# Fitting a nanobody to the strands and helices of YdeB

How can one small protein satisfy both the backbone of a β-strand, which needs precisely aligned hydrogen bonds, and a neighbouring patch of oily side chains? This is the problem posed by YdeB, a putative transcription factor from Clostridium saccharobutylicum. The binder is a 126-residue nanobody. All structures and effects on binding described here are a model's informed guesses, not measurements.

The target sequence, possibly a single domain: MFSIGDKVVYPMQGIGIVEKIEDKVFSGKNKEYIIIKIFSNNLEIMIPSDKISNSNLRMISDNSTLDDILSSLNNMNNNSESLSSKERYQYNANKFKSGSLKDSAEVVYDLMLMNKEKALNTSEKQLYNIAHKFLVDEVSLIKDITESEATNFLHLDLN

The starting nanobody: DVQLVESGGGLVQAGGSLRLSCAASGFTSGKDQMYWGRQAPGKGREWVSGIFENPDEIAYASSVKGRFTISRDNAKNTLYLQMNNLKPEDTALYYCVKFPKFGPLESVFKPDGNYWGQGTQVTVSS

Here is the predicted structure of the unmutated complex.
């Protein structure tokens, strides 16, 4: 359940806020919609309230969830290592689409490891840059720290 | 072969209406996320409206909210944009885009990795 002012994540679009909940006439029917405003691009996403359980929209995570996720990265089962570079990219790109904090952290971590073996190509760098930005933004909000402080906290830079 | 063919543009007076169509082929449009973008003369590309993987989830740019309606006909493999109460500021080349592989919509306005058609011109006179 979402309320006006809730900070949220919409998969692949990033962090936003529940701006309003209002009735709209859409295709001749009056329906209640949850209106999400994405911070990075001012995108307004309309989600029917009666369909919210089918959405991948989520609240930002809490501190304990973040800490558990980051602790688990050292023990991550890296099945993607057996994939070709092209397959590994697609695996990470698909995983990022889920929008979960855990998947985003794991994608950033895997791309960092890939970069240590061989510099990322353009597509891989783009995926890293977006996933890392979303992760930094959420950590910044969870811990109430600057983006620079969140970046340093994470230690997931490519170098 | 993925092809996106836009149609329905034209010259219209302010306050008028147009309905744009995007005929899609070479993929199953009912599962893919799609959107309409536009580019005004001398300006960058901007996002207009999109349908996400969950088709009940629809997005509009603030500038067109309440005036434009996006819809999809899966039987015809066609995306539509109904444009009402058109303003001179809506004058642009309108194009449909298959949703980007990942990331926010603004990431598709970079020169690399975009799949979009030739577009259809909309000109709104005062």

Numbering runs sequentially along each chain, without an antibody numbering scheme. At the start, the binder's CDR2 loop and adjoining framework pair with the target strand around E44 and M46, while CDR3 reaches toward the target's helices. Each design modifies the incumbent, the best design so far, and its substitutions are carried forward only if it takes that place.

## The CDR2 rim and CDR3

Design 1. What happens with N54S and D56Y in CDR2, plus E106Y in CDR3?

Result: Predicted binding is sharply reduced, and the model cannot place the binder reliably. In the incumbent, binder N54 only grazes the target, but D56 forms a salt bridge with target K51, and E106 hydrogen-bonds to target S40 and N41. Replacing both acids with bulky rings could disrupt these pairings, though no single substitution can be blamed.

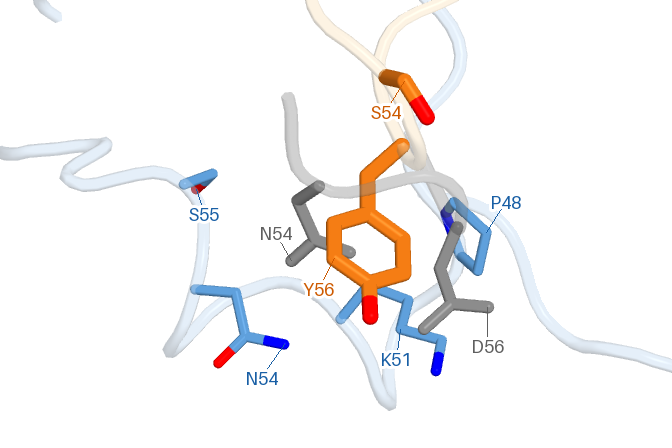
D56Y and N54S are shown near target P48, K51, N54 and S55, with old side chains gray, new ones orange and target residues blue. These views use one predicted model apiece and draw its polar contacts as dashes; a bond that most other predictions lack is treated as absent in the text.

Design 2. What does D112L, in CDR3, do alone?

Result: Predicted binding is about unchanged, so the incumbent stays. Neither side chain has a lasting target contact. The binder shifts, however: its S62 gains a hydrogen bond to the backbone of target N42, while its F102 leaves target Q126, L127 and I130. These changes may offset each other.

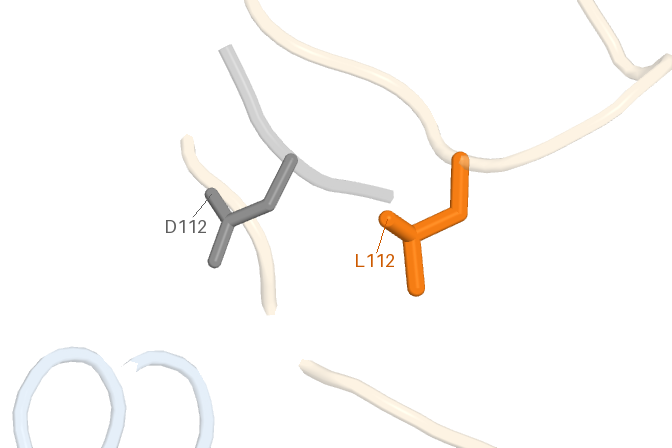
D112L is shown with the old binder laid onto the new pose and no target residue near enough to draw.

Design 3. How does D56S fare by itself?

Result: The predicted effect is strongly negative, with no dependable binding arrangement. Binder D56 rests against target P48 and pairs with K51. Serine cannot supply that charge, and it may also alter the loop's preferred shape. This comparison does not separate the two explanations.

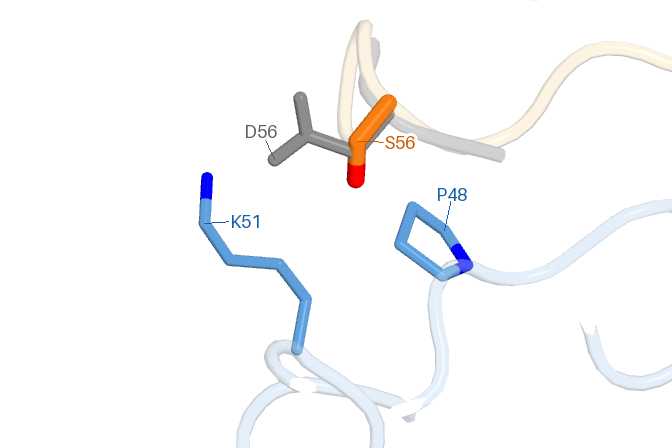
D56S is laid onto the earlier pose beside target P48 and K51.

## CDR3 and the helical patch

Design 4. What follows from F102S, P104V and S107R, all in CDR3?

Result: The modelled interaction gets much weaker, and the binder's position becomes uncertain. In the incumbent, F102 lies against target Y89, F96, Q126, L127 and I130, P104 meets target I130 and F134, and S107 has no regular partner. Losing an aromatic ring and proline's rigidity together plausibly unsettles the loop.

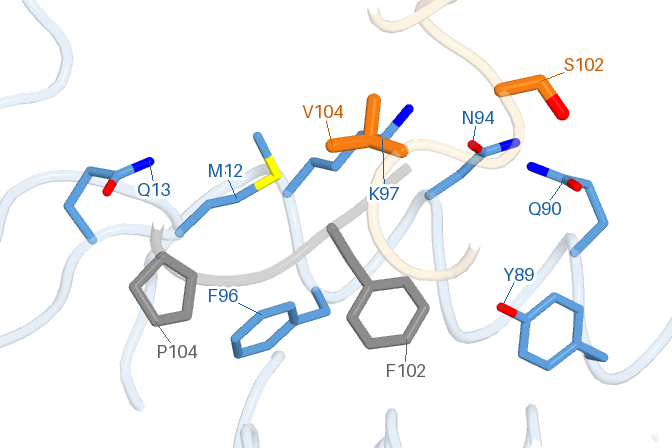
F102S and P104V are laid onto the earlier pose near target M12, Q13, Y89, F96 and K97.

Design 5. How does the binder respond to D56I in CDR2 with G103R and D112V in CDR3?

Result: The combination is predicted to impair binding severely, leaving no trustworthy pose. Isoleucine cannot reproduce the salt bridge to target K51. Binder G103 hydrogen-bonds through its backbone to target Q13, where arginine might crowd the loop, while position 112 starts without a stable contact. Their separate effects are unknown.

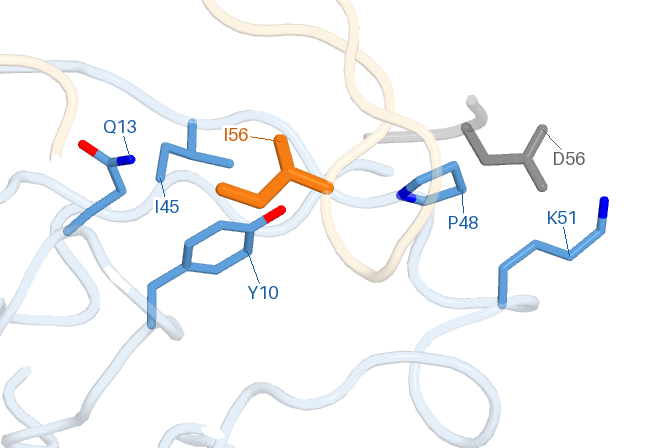
D56I is laid onto the earlier pose near target Y10, Q13, I45, P48 and K51.

## The paired strand and its surroundings

Design 6. What about I58V and A59T in CDR2, together with F99Y in CDR3?

Result: Predicted binding drops steeply, and the model settles on no convincing complex. The incumbent's I58 bonds backbone to backbone with target M46, and its A59 touches target L43 and I45. F99 has no persistent target contact. Threonine's hydroxyl may suit those oily neighbours poorly, but the contacts do not clearly explain so large a loss.

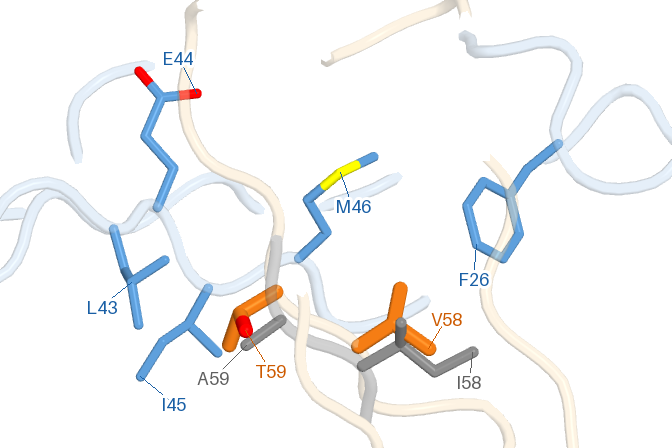
A59T and I58V are shown by target F26, L43, E44, I45 and M46.

Design 7. Where do F52E in CDR2 and L105V and E106Q in CDR3 lead?

Result: The predicted effect is heavily negative, with the binder's placement unresolved. Binder F52 covers target Y10, Q13 and I45, a largely nonpolar surface where burying a charge could be costly. The other substitutions could contribute, since L105 contacts target Q13 and L43, and E106 bonds to target S40 and N41.

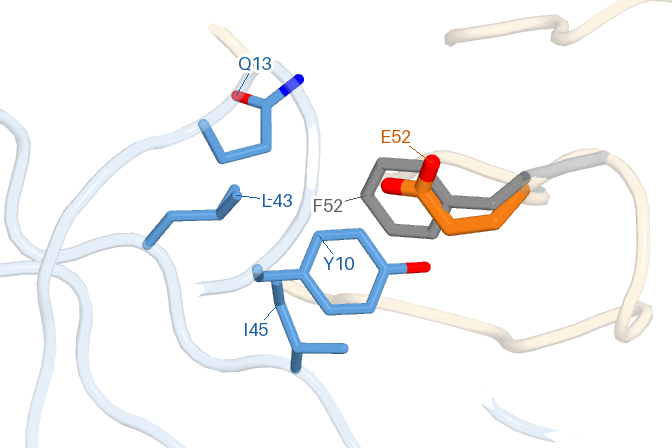
F52E is laid onto the earlier pose beside target Y10, Q13, L43 and I45.

Design 8. What is the effect of F99V alone, at the base of CDR3?

Result: Predicted binding is improved, and this design becomes the incumbent. Neither residue holds a contact with the target, so the benefit is presumably indirect, perhaps because the smaller side chain lets CDR3 resettle. Binder Y35 gains a hydrogen bond to target Q13 as G103 loses its own, and binder F102 withdraws from target Q126 and I130.

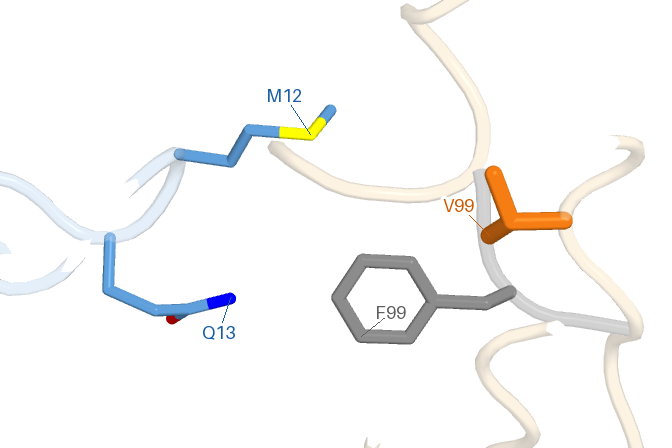
F99V is shown with target M12 and Q13.

Design 9. What do F52L and I58L in CDR2, with S107N in CDR3, bring?

Result: The modelled interaction gets stronger, and all three join the incumbent. Binder L52 gives up target Q13 but still covers Y10 and I45, suggesting that a nonpolar side chain suffices without a ring. L58 keeps the backbone bond to target M46, and N107 remains without a regular partner. In the framework, S62 gains a hydrogen bond to target E44 and K65 meets target I35, although binder A59 loosens from target I45. The credit belongs to the set.

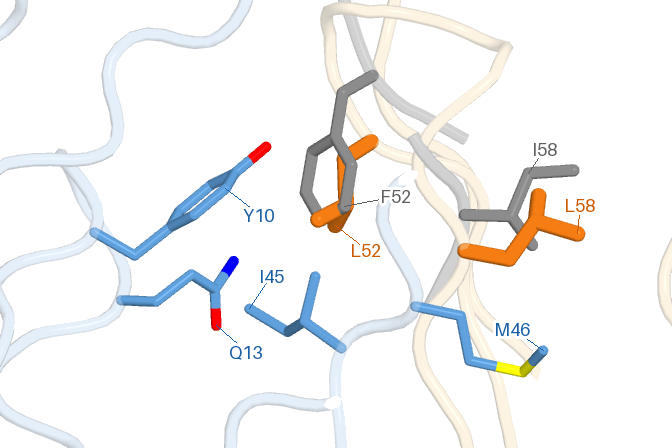
F52L and I58L are shown against target Y10, Q13, I45 and M46.

Design 10. What comes of S29I in CDR1, D56G in CDR2 and K101P in CDR3?

Result: Predicted binding is essentially unchanged, and the incumbent stands. Glycine gives up the salt bridge to target K51, and proline loses the backbone hydrogen bond to target K97, which binder F102 now touches. Position 29 stays out of steady contact. The salt bridge is therefore dispensable in this setting. Glycine may permit a loop shape that serine, tyrosine and isoleucine disfavor, or the other changes may compensate.

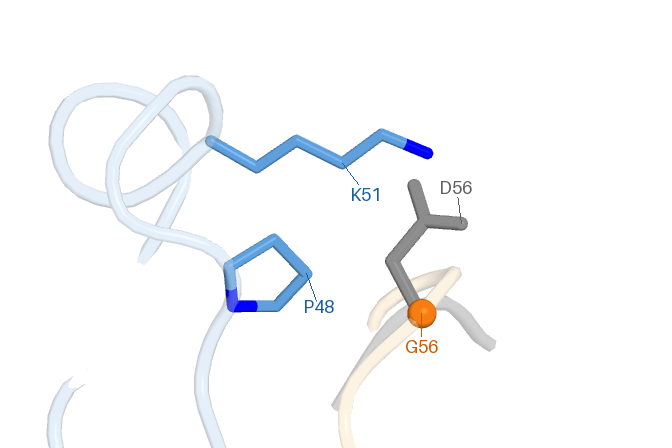
D56G is shown beside target P48 and K51.

Design 11. How do E57R and L58F in CDR2 combine with F109H in CDR3?

Result: Predicted binding is greatly reduced, with no credible docking arrangement. Binder E57 hydrogen-bonds to target Y10 and S55 and lies against I47. Arginine reverses the charge and cannot accept hydrogen bonds as glutamate does, making it a plausible cause. A ring at 58 might also disturb the pairing with target M46, whereas F109 only brushes target M12 in the incumbent.

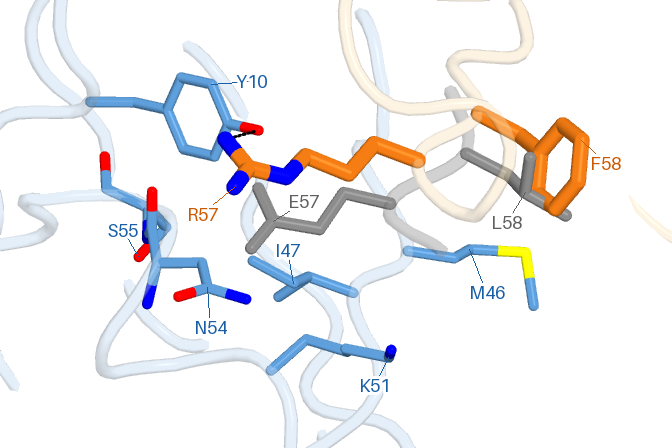
E57R and L58F are shown near target Y10, M46, I47, K51 and S55.

## Where both loops meet the target

Design 12. What happens with P55E and A59L in CDR2, plus L105V in CDR3?

Result: The trio is predicted to improve binding and is carried forward. Binder L59 rests against target L43, which alanine only skims in the preceding incumbent, so its longer nonpolar side chain may fill the space better. V105 keeps target M12 and L127 while exchanging I130 for F96. E55 finds no lasting partner, and binder S62 adds side-by-side contact with target E44. L105V also appears in design 7, a reminder that a group's outcome says little about each member.

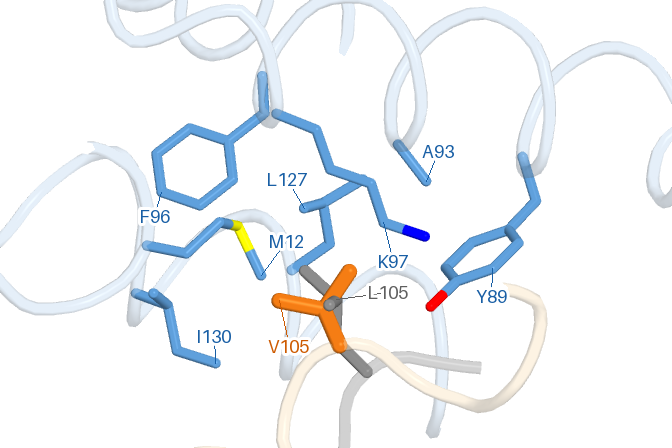
L105V is shown among target M12, Y89, F96, L127 and I130.

Design 13. What results from E53P in CDR2 with K101P and P104I in CDR3?

Result: The modelled interaction gets weaker, so the incumbent remains. Binder I104 reaches target I130 and K133, but P101 lacks the backbone bond to target K97, and position 53 still has no regular contact. The pose shifts, breaking the hydrogen bonds from binder Y35 to target Q13 and from binder N54 to the backbone of target N54. The new nonpolar contacts apparently do not repay these losses.

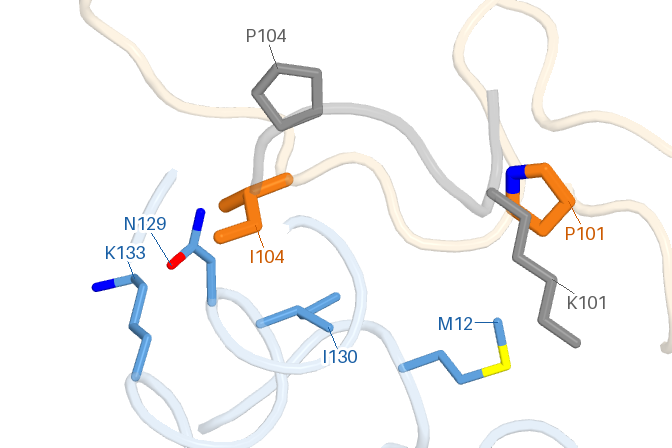
P104I and K101P are shown near target M12, N129, I130 and K133, with the old binder laid onto the new pose.

Design 14. What do N54L in CDR2 and E106T and P111D in CDR3 do together?

Result: The predicted effect is strongly negative. Binder L54 touches target N54 but cannot hydrogen-bond to it through its side chain, T106 loses target Q126, and position 111 stays without a partner. The binder moves, and despite some new contacts, its L52 leaves target I45, D56 loses the salt bridge to target K51, and E57 loses its bond to target S55. This wider disturbance of CDR2 may explain the size of the drop.

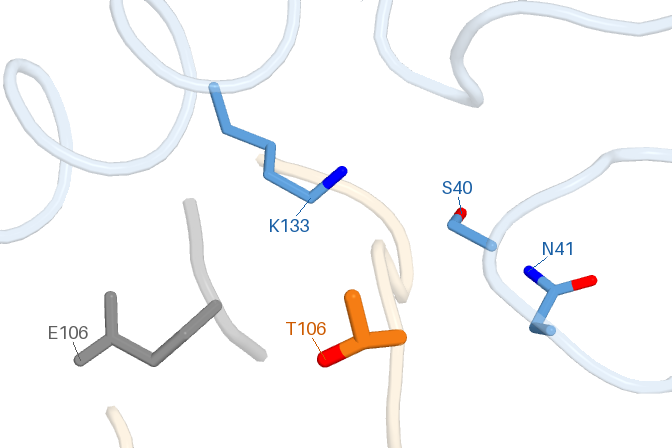
E106T is shown near target S40, N41 and K133, with the old binder laid onto the new pose.

Design 15. What does N54L do on its own?

Result: Predicted binding is reduced, though less than in design 14, and the incumbent is kept. Leucine replaces a hydrogen bond to the backbone of target N54 with simple contact. Binder E53 and G103 gain hydrogen bonds to target N56 and K97, respectively, but the net loss suggests that this spot prefers asparagine's amide.

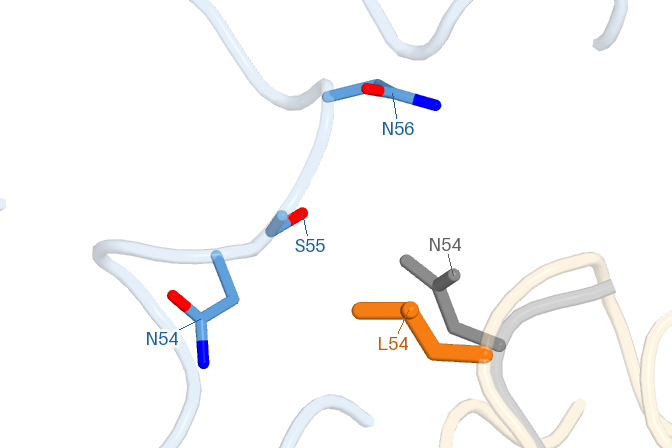
N54L is shown beside target N54, S55 and N56.

## The whole interface

Design 12 is the best overall, with a confidently modelled interface and predicted binding far stronger than at the start. It carries F52L, P55E, I58L, A59L, F99V, L105V and S107N.

Its sequence: DVQLVESGGGLVQAGGSLRLSCAASGFTSGKDQMYWGRQAPGKGREWVSGILENEDELLYASSVKGRFTISRDNAKNTLYLQMNNLKPEDTALYYCVKVPKFGPVENVFKPDGNYWGQGTQVTVSS

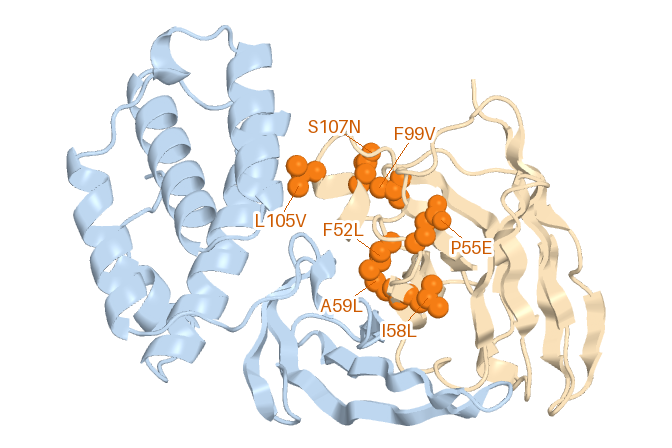
The final complex is shown with the target pale blue, the binder pale orange and side chains that differ from the start as orange spheres.

The predictions favor a binder that pairs with the target's strand, using the backbones of L58, Y60 and S62 against target M46, E44 and N42. Nonpolar side chains flank this pairing: binder L52 on target Y10 and I45, and binder W47 and L59 on target L43. In CDR3, V105 and F109 cover the oily patch formed by target M12, F96, L127, I130 and F134, with valine preferred to phenylalanine at binder position 99.

Around these contacts, the favored design matches polar groups: binder Y35 with target Q13, binder N54 with the backbone of target N54, binder E57 with target Y10 and S55, and binder D56 and K65 with target K51 and E22. Glycine at 56 is tolerated in one combination.

The clearest substitutions to avoid are leucine at binder position 54 and serine at 56, each predicted to impair binding alone. Combined changes also argue, less directly, against a charge at 52, charge reversal at 57 and extensive remodelling of the CDR3 tip.